Biochemist: A tryptophan on a helix, with charged residues nearby, marks this site on a DNA-binding helix-turn-helix protein from Bacteroidales.

The target sequence: MFIFAHTINKQMEQMTKKNCQNRIRVVLADKQITNRWLADQMGVTDMTVSRWKTNKIQPSMSQFVEIARLLQVDIKDLLEVDFNKNGVFSTNNN

The starting antibody Fv: VH: QVQLVQSGAEVKKPGASVKVSCKAFGYDATYGLMHWVRQAPGQGLEWVGWIHLTNGNTNYAQKFQGRVTMTRDTSISTAYMELSRLRSDDTAVYYCARAGLGHLGFAIWGQGTMVTVSS VL: DIQMTQSPSSVSASVGDRVTIACRASESISNDLNWYQQRPGKAPQLLIYAASKLQSGVPSRFSGSGSGTDFTLTINSLQPEDFATYYCQQYRSSPYTFGGGTKLEIK

Folding the sequences together gives this model.
């Protein structure tokens, strides 16, 4: 008798978070673009951009397209999807 | 590279309205903010407001609240600024402008549209 | 509204001179300050953004400095094409106000 339901839920949330990540932080850093600029251009708050950069939330697909256009990158540059072996998602190392 | 091309000069009488267009050319023609800035003859620059091209939200300087309306038509990559109840001190060149990539300086300007209000 | 005060309102100088133009904000704007050049009959052109960062294509004789409320545009070794009007602008909060301008004239 050991694991609380709260602990199990926390582990499941962490596993789900690890499987779907964006690269917005990396792309903004590479281009030296501020949260504020992206927030202004996207019509969202600085906090929303911060939460995108830390992967606490994800942009919608339409927002990903808009971000890619604004940053002049391919939409694939904004995505990192981990696909594990055994038919699960593989690692994306870029 | 984004270009902004504005509609031609206009002559109006006091009390009329004017609608200036700003057509964007380039990769980012339908996203982000479009700013409007005016300049009376021999005077400085005055920020009028912005429109968010994706969602249509606007932000106007208080001086223009109730007289300015900014709209866009994303199908033709065009922003509009309409100023109503014109008076002689609205005589100015009206510019559209956009921020550059990754910074908040207005790096891209239209050529300007002269609006003359005279009786 | 944040008030932007430029000084001087005009300055006379010769080709080769160093000129400084000041801009003061009525409250702190951090580094949210832009500088523009406007030649007669032309649209403004961005020179400096974020107080000190040079816009692409702008000659290195232009530089900006300052933060908070006090900002300076410096032009080293004036060229004939630099005789124009210069504006600062804050982009900290709406309305995004401009300074009154500084006209740089040939002596």

How should I read the comparisons?

Structural biologist: All structures and binding outcomes here are computed, not measured. Each variant is compared with the parent sequence, the best design so far. Antibody residues are marked heavy or light and numbered sequentially along each chain; unmarked residues are the target's.

Biochemist: Heavy D28, in CDR-H1, only grazes R69. How does predicted affinity change with heavy D28->L?

Structural biologist: Predicted affinity rises, and this becomes the parent sequence. The leucine rests against W37, suggesting that a nonpolar side chain suits this spot better than a carboxylate. Heavy G102 gains a backbone hydrogen bond with T34. Heavy H52 leaves M42 and moves its hydrogen bond from the Q41 backbone to that of D40, while heavy T54 loses its bond to E66.

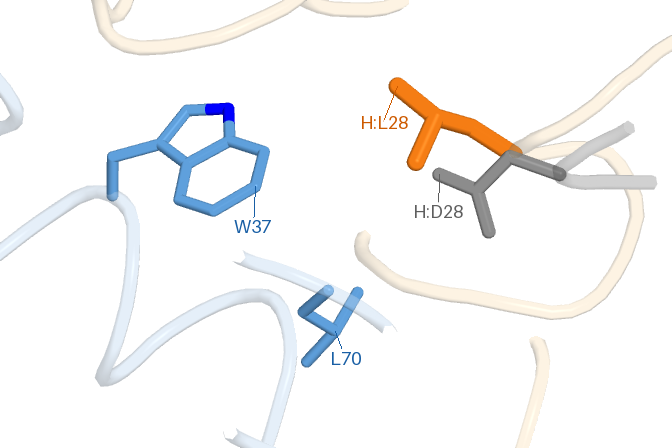
Heavy D28->L near W37 and L70, with the old binder laid onto the new pose, the old side chain gray, the new one orange and target residues blue. The close-ups each come from a single predicted structure, whose polar contacts are dashed; some don't hold up in repeat predictions, and the text doesn't count them.

Biochemist: Heavy H52, in CDR-H2, hydrogen-bonds to the D40 and G43 backbones. What is the expected affinity change for heavy H52->E?

Structural biologist: A large decrease, with no reliable placement of the antibody. Glutamate cannot donate hydrogen bonds to backbone carbonyls, and D40 may repel it.

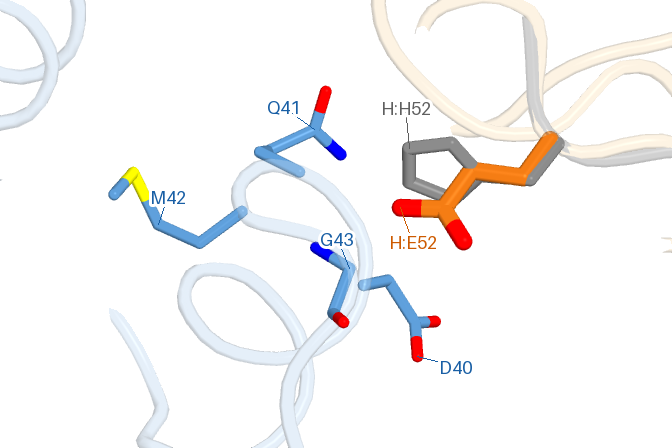
Heavy H52->E laid onto the earlier pose, beside D40, Q41, M42 and G43.

Biochemist: Heavy Y27, in CDR-H1, lies against Q72. How does heavy Y27->H bind compared with the parent sequence?

Structural biologist: It is predicted to bind about as well, so tyrosine stays. Histidine keeps the Q72 contact, touches R69 and L70, and hydrogen-bonds to their backbones. Those bonds may only repay the cost of displacing water.

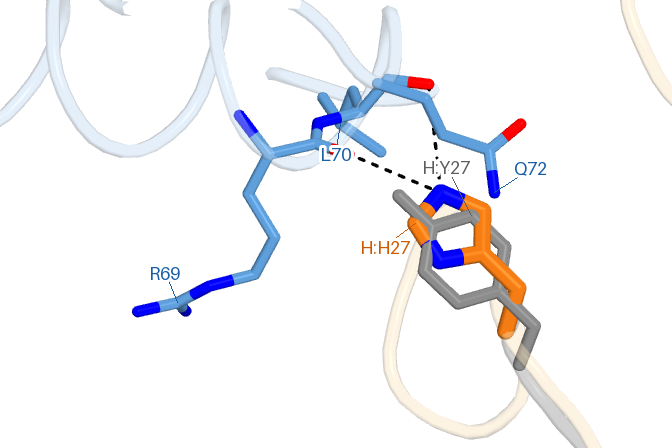
Heavy Y27->H with R69, L70 and Q72.

Biochemist: Heavy G32 in CDR-H1 brushes D40 and Q41, and heavy G102 in CDR-H3 has that backbone bond with T34. What do heavy G32->Y and G102->M do together?

Structural biologist: Predicted affinity falls sharply, and no convincing complex emerges. Either new side chain could crowd the interface or distort its loop, but the pair doesn't tell us which.

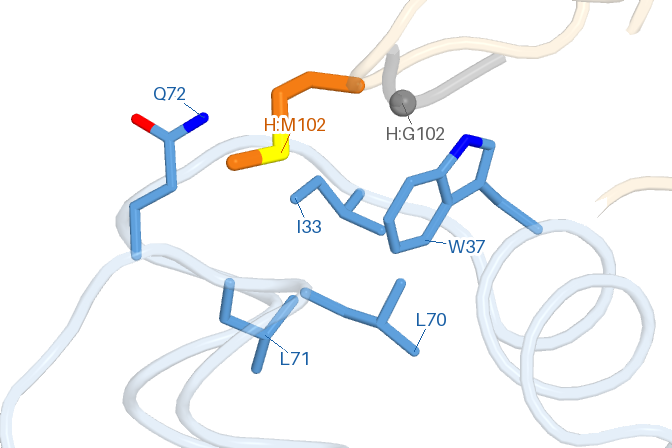
Heavy G102->M with I33, W37, L70, L71 and Q72.

Biochemist: Heavy L101, in CDR-H3, leans on W37. What change is expected for heavy L101->D?

Structural biologist: None to speak of, and it isn't kept. Aspartate hardly reaches W37, and heavy L28 moves from W37 to L70. The packing of heavy L101 seems dispensable.

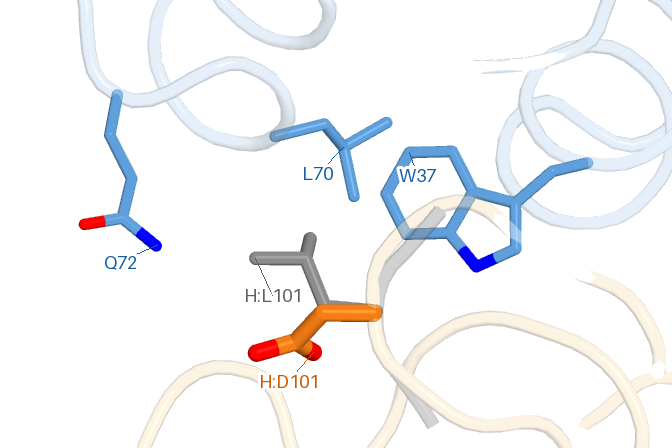
Heavy L101->D with W37, L70 and Q72.

Biochemist: Heavy Y31, in CDR-H1, sits against E66, R69 and L70, hydrogen-bonding to the first two. How does heavy Y31->W compare with the parent sequence?

Structural biologist: It binds more weakly in the model. Tryptophan contacts V65, E66 and R69 but makes neither hydrogen bond, so the tyrosine hydroxyl probably matters. Among other shifts, heavy G102 loses its bond with T34.

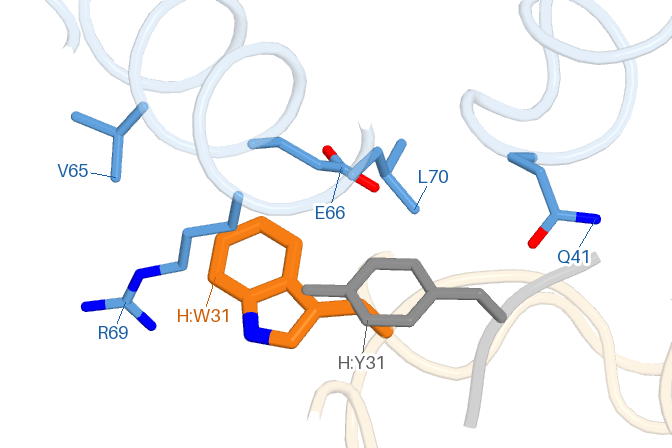
Heavy Y31->W with Q41, V65, E66, R69 and L70.

Biochemist: Light S94, in CDR-L3, has no consistent target contact. What happens with light S94->Y?

Structural biologist: Predicted affinity rises, and the mutation is carried forward. Tyrosine only skims R36, while heavy L28 trades W37 for L70. These contacts don't clearly explain the gain.

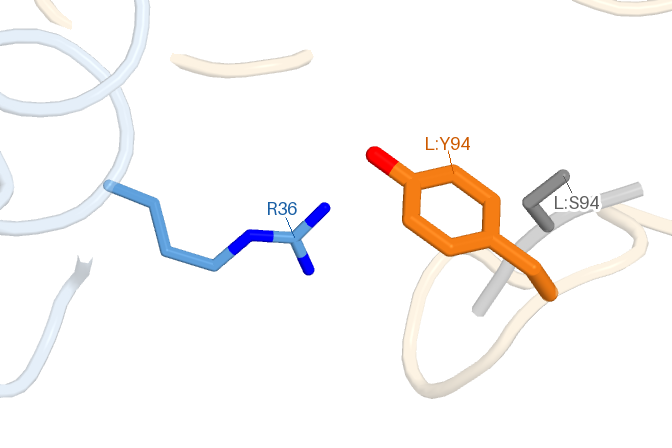
Light S94->Y beside R36.

Biochemist: What is the expected change for heavy G102->R alone, replacing the glycine bonded to the T34 backbone?

Structural biologist: A large decrease, with the binding geometry left uncertain. A positive charge may be poorly suited to a spot near K31 and the nonpolar I33 and W37.

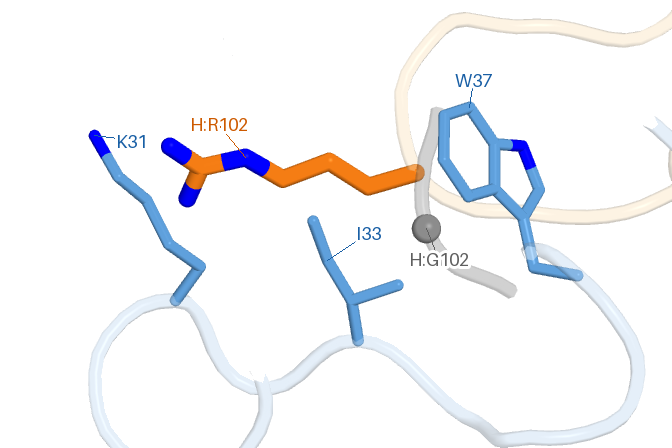
Heavy G102->R with K31, I33 and W37.

Biochemist: Heavy L33, in CDR-H1, presses against D40. How does heavy L33->F bind by comparison?

Structural biologist: Far more weakly, by prediction. There is no trustworthy pose to inspect, but a rigid ring may not fit where leucine does.

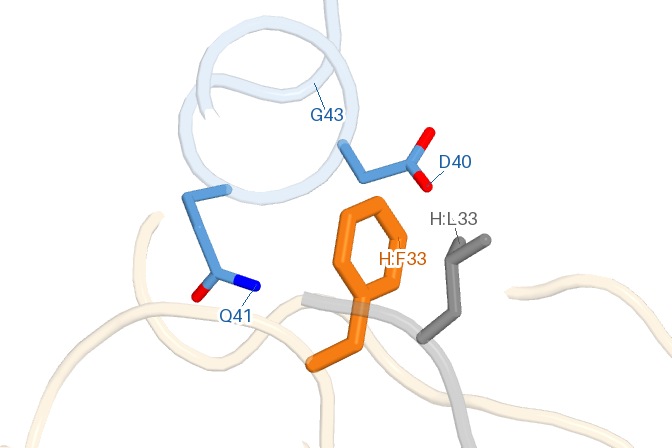
Heavy L33->F with D40, Q41 and G43.

Biochemist: Light Y94 makes only glancing contact with R36. Describe the effect of light Y94->W.

Structural biologist: Predicted affinity falls steeply. Tryptophan just reaches D40, and the bond between heavy G102 and T34 disappears. The larger ring might disturb the antibody's seating, though such sparse contacts leave the size of the loss unexplained.

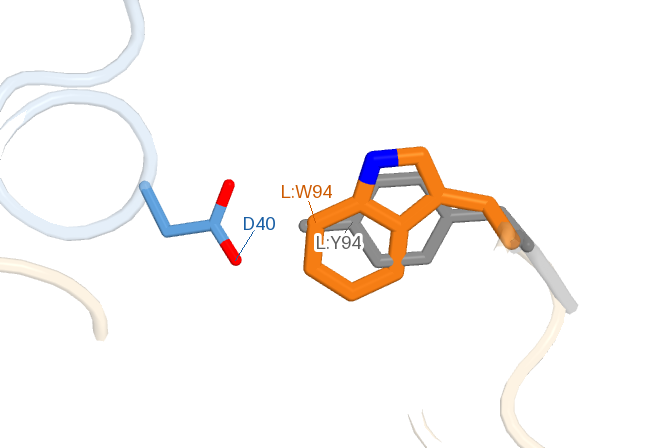
Light Y94->W near D40, with the old binder laid onto the new pose.

Biochemist: Heavy L101 rests on W37, and heavy G102 bonds with T34. What change is expected from heavy L101->V with G102->F?

Structural biologist: An increase, and both enter the parent sequence. Valine merely brushes W37 and Q72, while phenylalanine nestles among K31, I33, W37, L71 and Q72. Heavy L28 gains contact with R69, heavy G32 gains a backbone bond with Q41, and heavy Y27 loses a bond to the R69 backbone. Covering a largely nonpolar patch with a ring is a plausible cause, although neither mutation is tested alone.

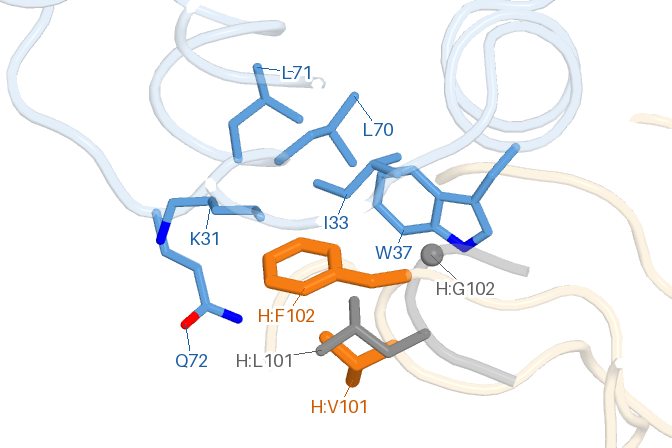
Heavy G102->F and L101->V with K31, I33, W37, L70, L71 and Q72.

Biochemist: Heavy G100, in CDR-H3, hydrogen-bonds to W37 through its backbone. How does heavy G100->K compare?

Structural biologist: It is predicted to bind much more weakly than the parent sequence, with no dependable docking. The loop may need glycine's small size or flexibility to present that backbone to W37.

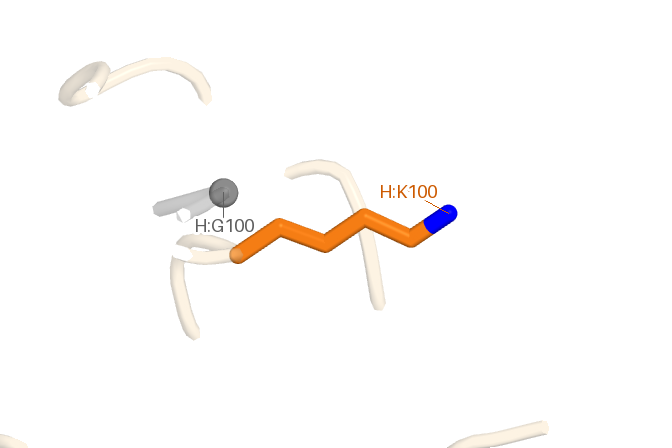
Heavy G100->K, with no target residue close enough to be drawn.

Biochemist: Heavy Y27 now just grazes R69, while heavy L104 in CDR-H3 lies across R36 and W37. What follows from heavy Y27->A with L104->W?

Structural biologist: Predicted affinity drops a long way, and the model cannot place the antibody confidently. I suspect crowding by the new tryptophan, but losing the tyrosine could also contribute.

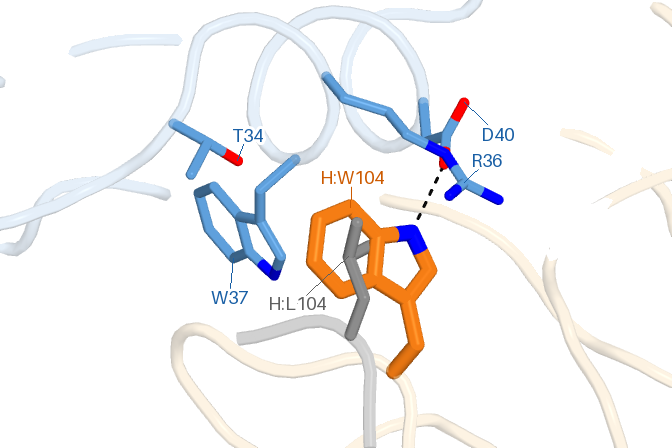
Heavy L104->W with T34, R36, W37 and D40.

Biochemist: Heavy H52 bonds to the D40, Q41 and G43 backbones, and heavy F102 covers the patch around I33 and W37. What is expected from heavy H52->K with F102->P?

Structural biologist: A large decrease in affinity, and the pose shifts. Lysine bonds to the M42 backbone and forms a salt bridge with E66, while proline retains only I33. The hydrogen bonds from heavy G32 to Q41 and light Y96 to R36 are lost. The new contacts apparently cannot replace the old, though either mutation could be responsible.

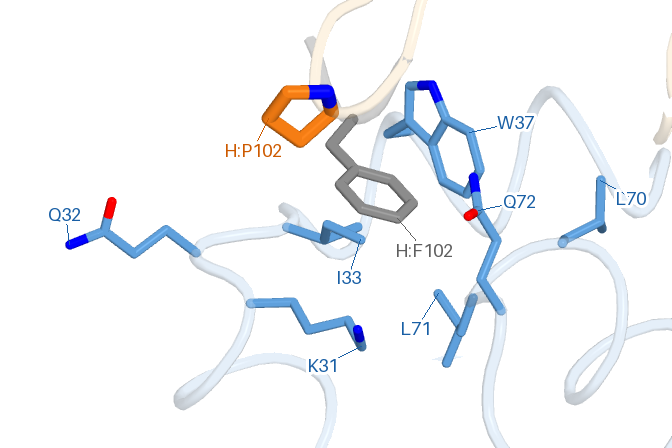
Heavy F102->P with K31, Q32, I33, W37, L70, L71 and Q72.

Biochemist: Heavy N57, in CDR-H2, makes no lasting contact with the target. How does heavy N57->K bind relative to the parent sequence?

Structural biologist: Much the same in the prediction, so asparagine stays. Lysine scarcely meets G43 and probably remains mostly in solvent.

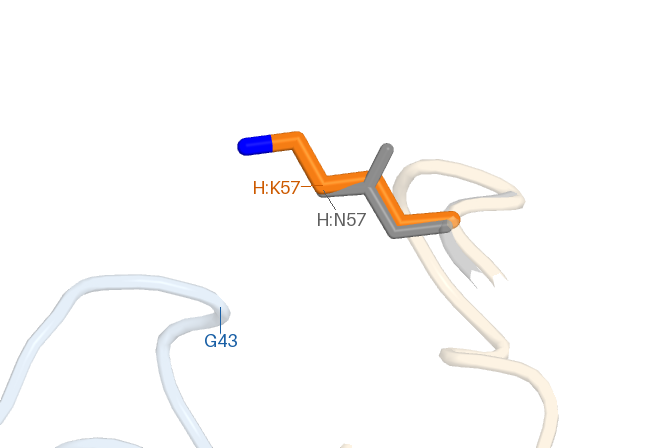
Heavy N57->K beside G43.

Biochemist: Light Y96, in CDR-L3, both rests against R36 and hydrogen-bonds to it. What does light Y96->L do?

Structural biologist: Predicted affinity holds steady, and the parent sequence is unchanged. Leucine hardly touches R36, and heavy G32 loses its bond with Q41. Neither hydrogen bond appears essential.

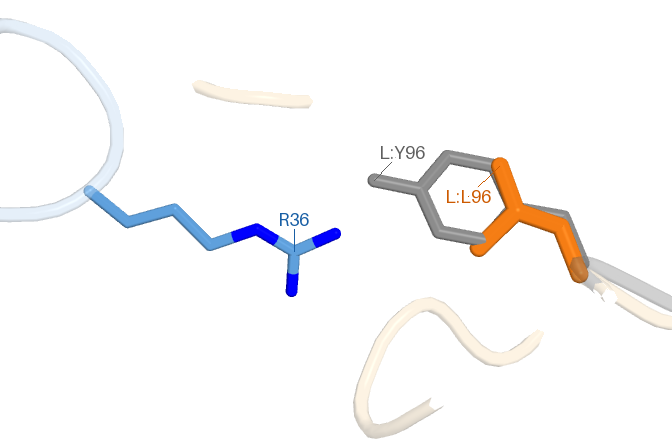
Light Y96->L beside R36.

Biochemist: With heavy L33 against D40 and light Y96 bonded to R36, what change is expected from heavy L33->N plus light Y96->R?

Structural biologist: A large decrease. Asparagine keeps the D40 contact and adds hydrogen bonds to its side chain and backbone, but arginine puts a positive charge beside R36. Since leucine is tolerated at light 96, repulsion seems likelier than a need for tyrosine. A cost from the asparagine cannot be excluded.

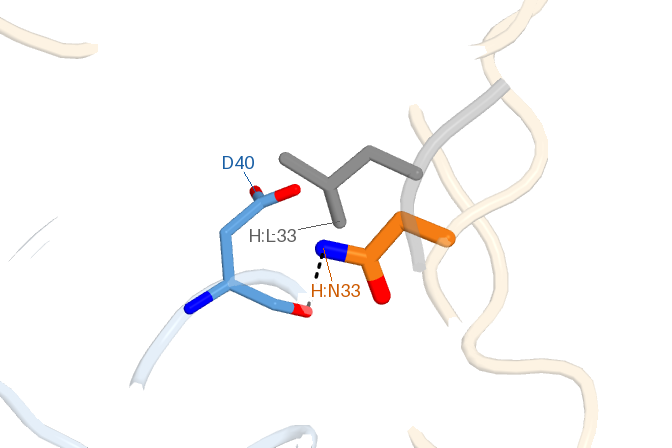
Heavy L33->N beside D40.

Biochemist: Heavy L28 now lies against R69 and L70. How does heavy L28->D, restoring the starting residue, compare?

Structural biologist: It is predicted to bind far more weakly. Aspartate finds no stable contact, even with R69, and heavy G32 loses its bond with Q41. New contacts from heavy Y31 to R69 and light R92 to R36 don't compensate. Swaps in both directions thus favor leucine, probably for its nonpolar packing.

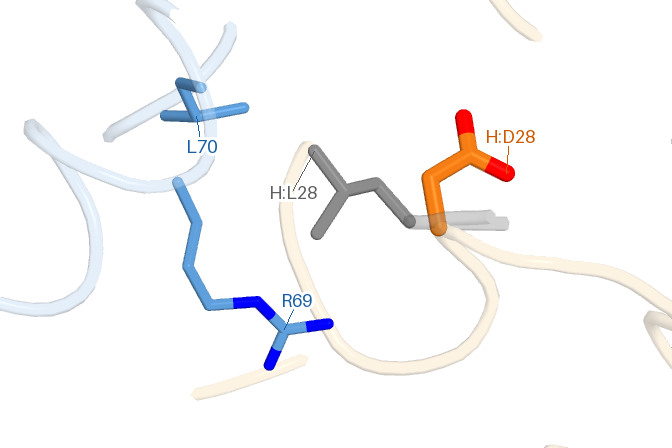
Heavy L28->D with R69 and L70.

Biochemist: Which design ranks best overall?

Structural biologist: The one carrying heavy D28->L, L101->V and G102->F with light S94->Y. Its predicted binding is far better than the starting design's, with moderate confidence in the interface.

Its sequence: VH: QVQLVQSGAEVKKPGASVKVSCKAFGYLATYGLMHWVRQAPGQGLEWVGWIHLTNGNTNYAQKFQGRVTMTRDTSISTAYMELSRLRSDDTAVYYCARAGVFHLGFAIWGQGTMVTVSS VL: DIQMTQSPSSVSASVGDRVTIACRASESISNDLNWYQQRPGKAPQLLIYAASKLQSGVPSRFSGSGSGTDFTLTINSLQPEDFATYYCQQYRSYPYTFGGGTKLEIK

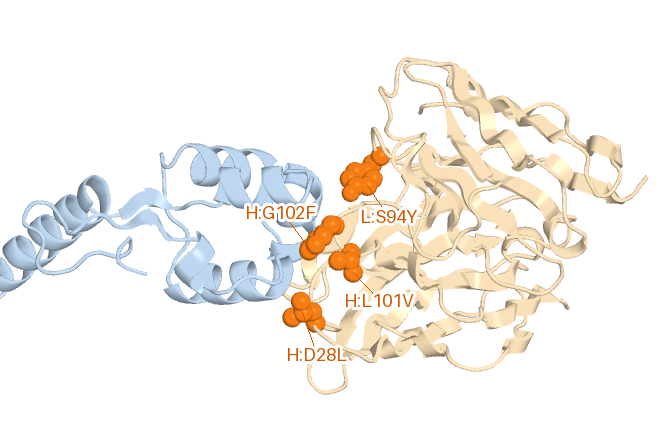
The whole final complex, with the target pale blue, the binder pale orange and side chains that differ from the start as orange spheres.

Biochemist: So what does this target want from a binder?

Structural biologist: The predictions favor nonpolar packing around W37 and L70: phenylalanine at heavy 102, seen together with valine at heavy 101, and leucines at heavy 28 and probably heavy 104. They also favor glycine at heavy 100 bonding to W37, leucine at heavy 33 against D40, histidine at heavy 52 for the backbone from D40 to G43, and tyrosine at heavy 31 beside E66. Tyrosine is preferred at light 94, for unclear reasons. Heavy 27, 57 and 101 and light 96 each tolerate some change.

They disfavor acidic residues at heavy 28 or 52, and basic ones at heavy 100 or 102 and probably at light 96 beside R36. Aromatic bulk is favored only in particular places, so they also argue against phenylalanine at heavy 33 and tryptophan at heavy 31 or light 94.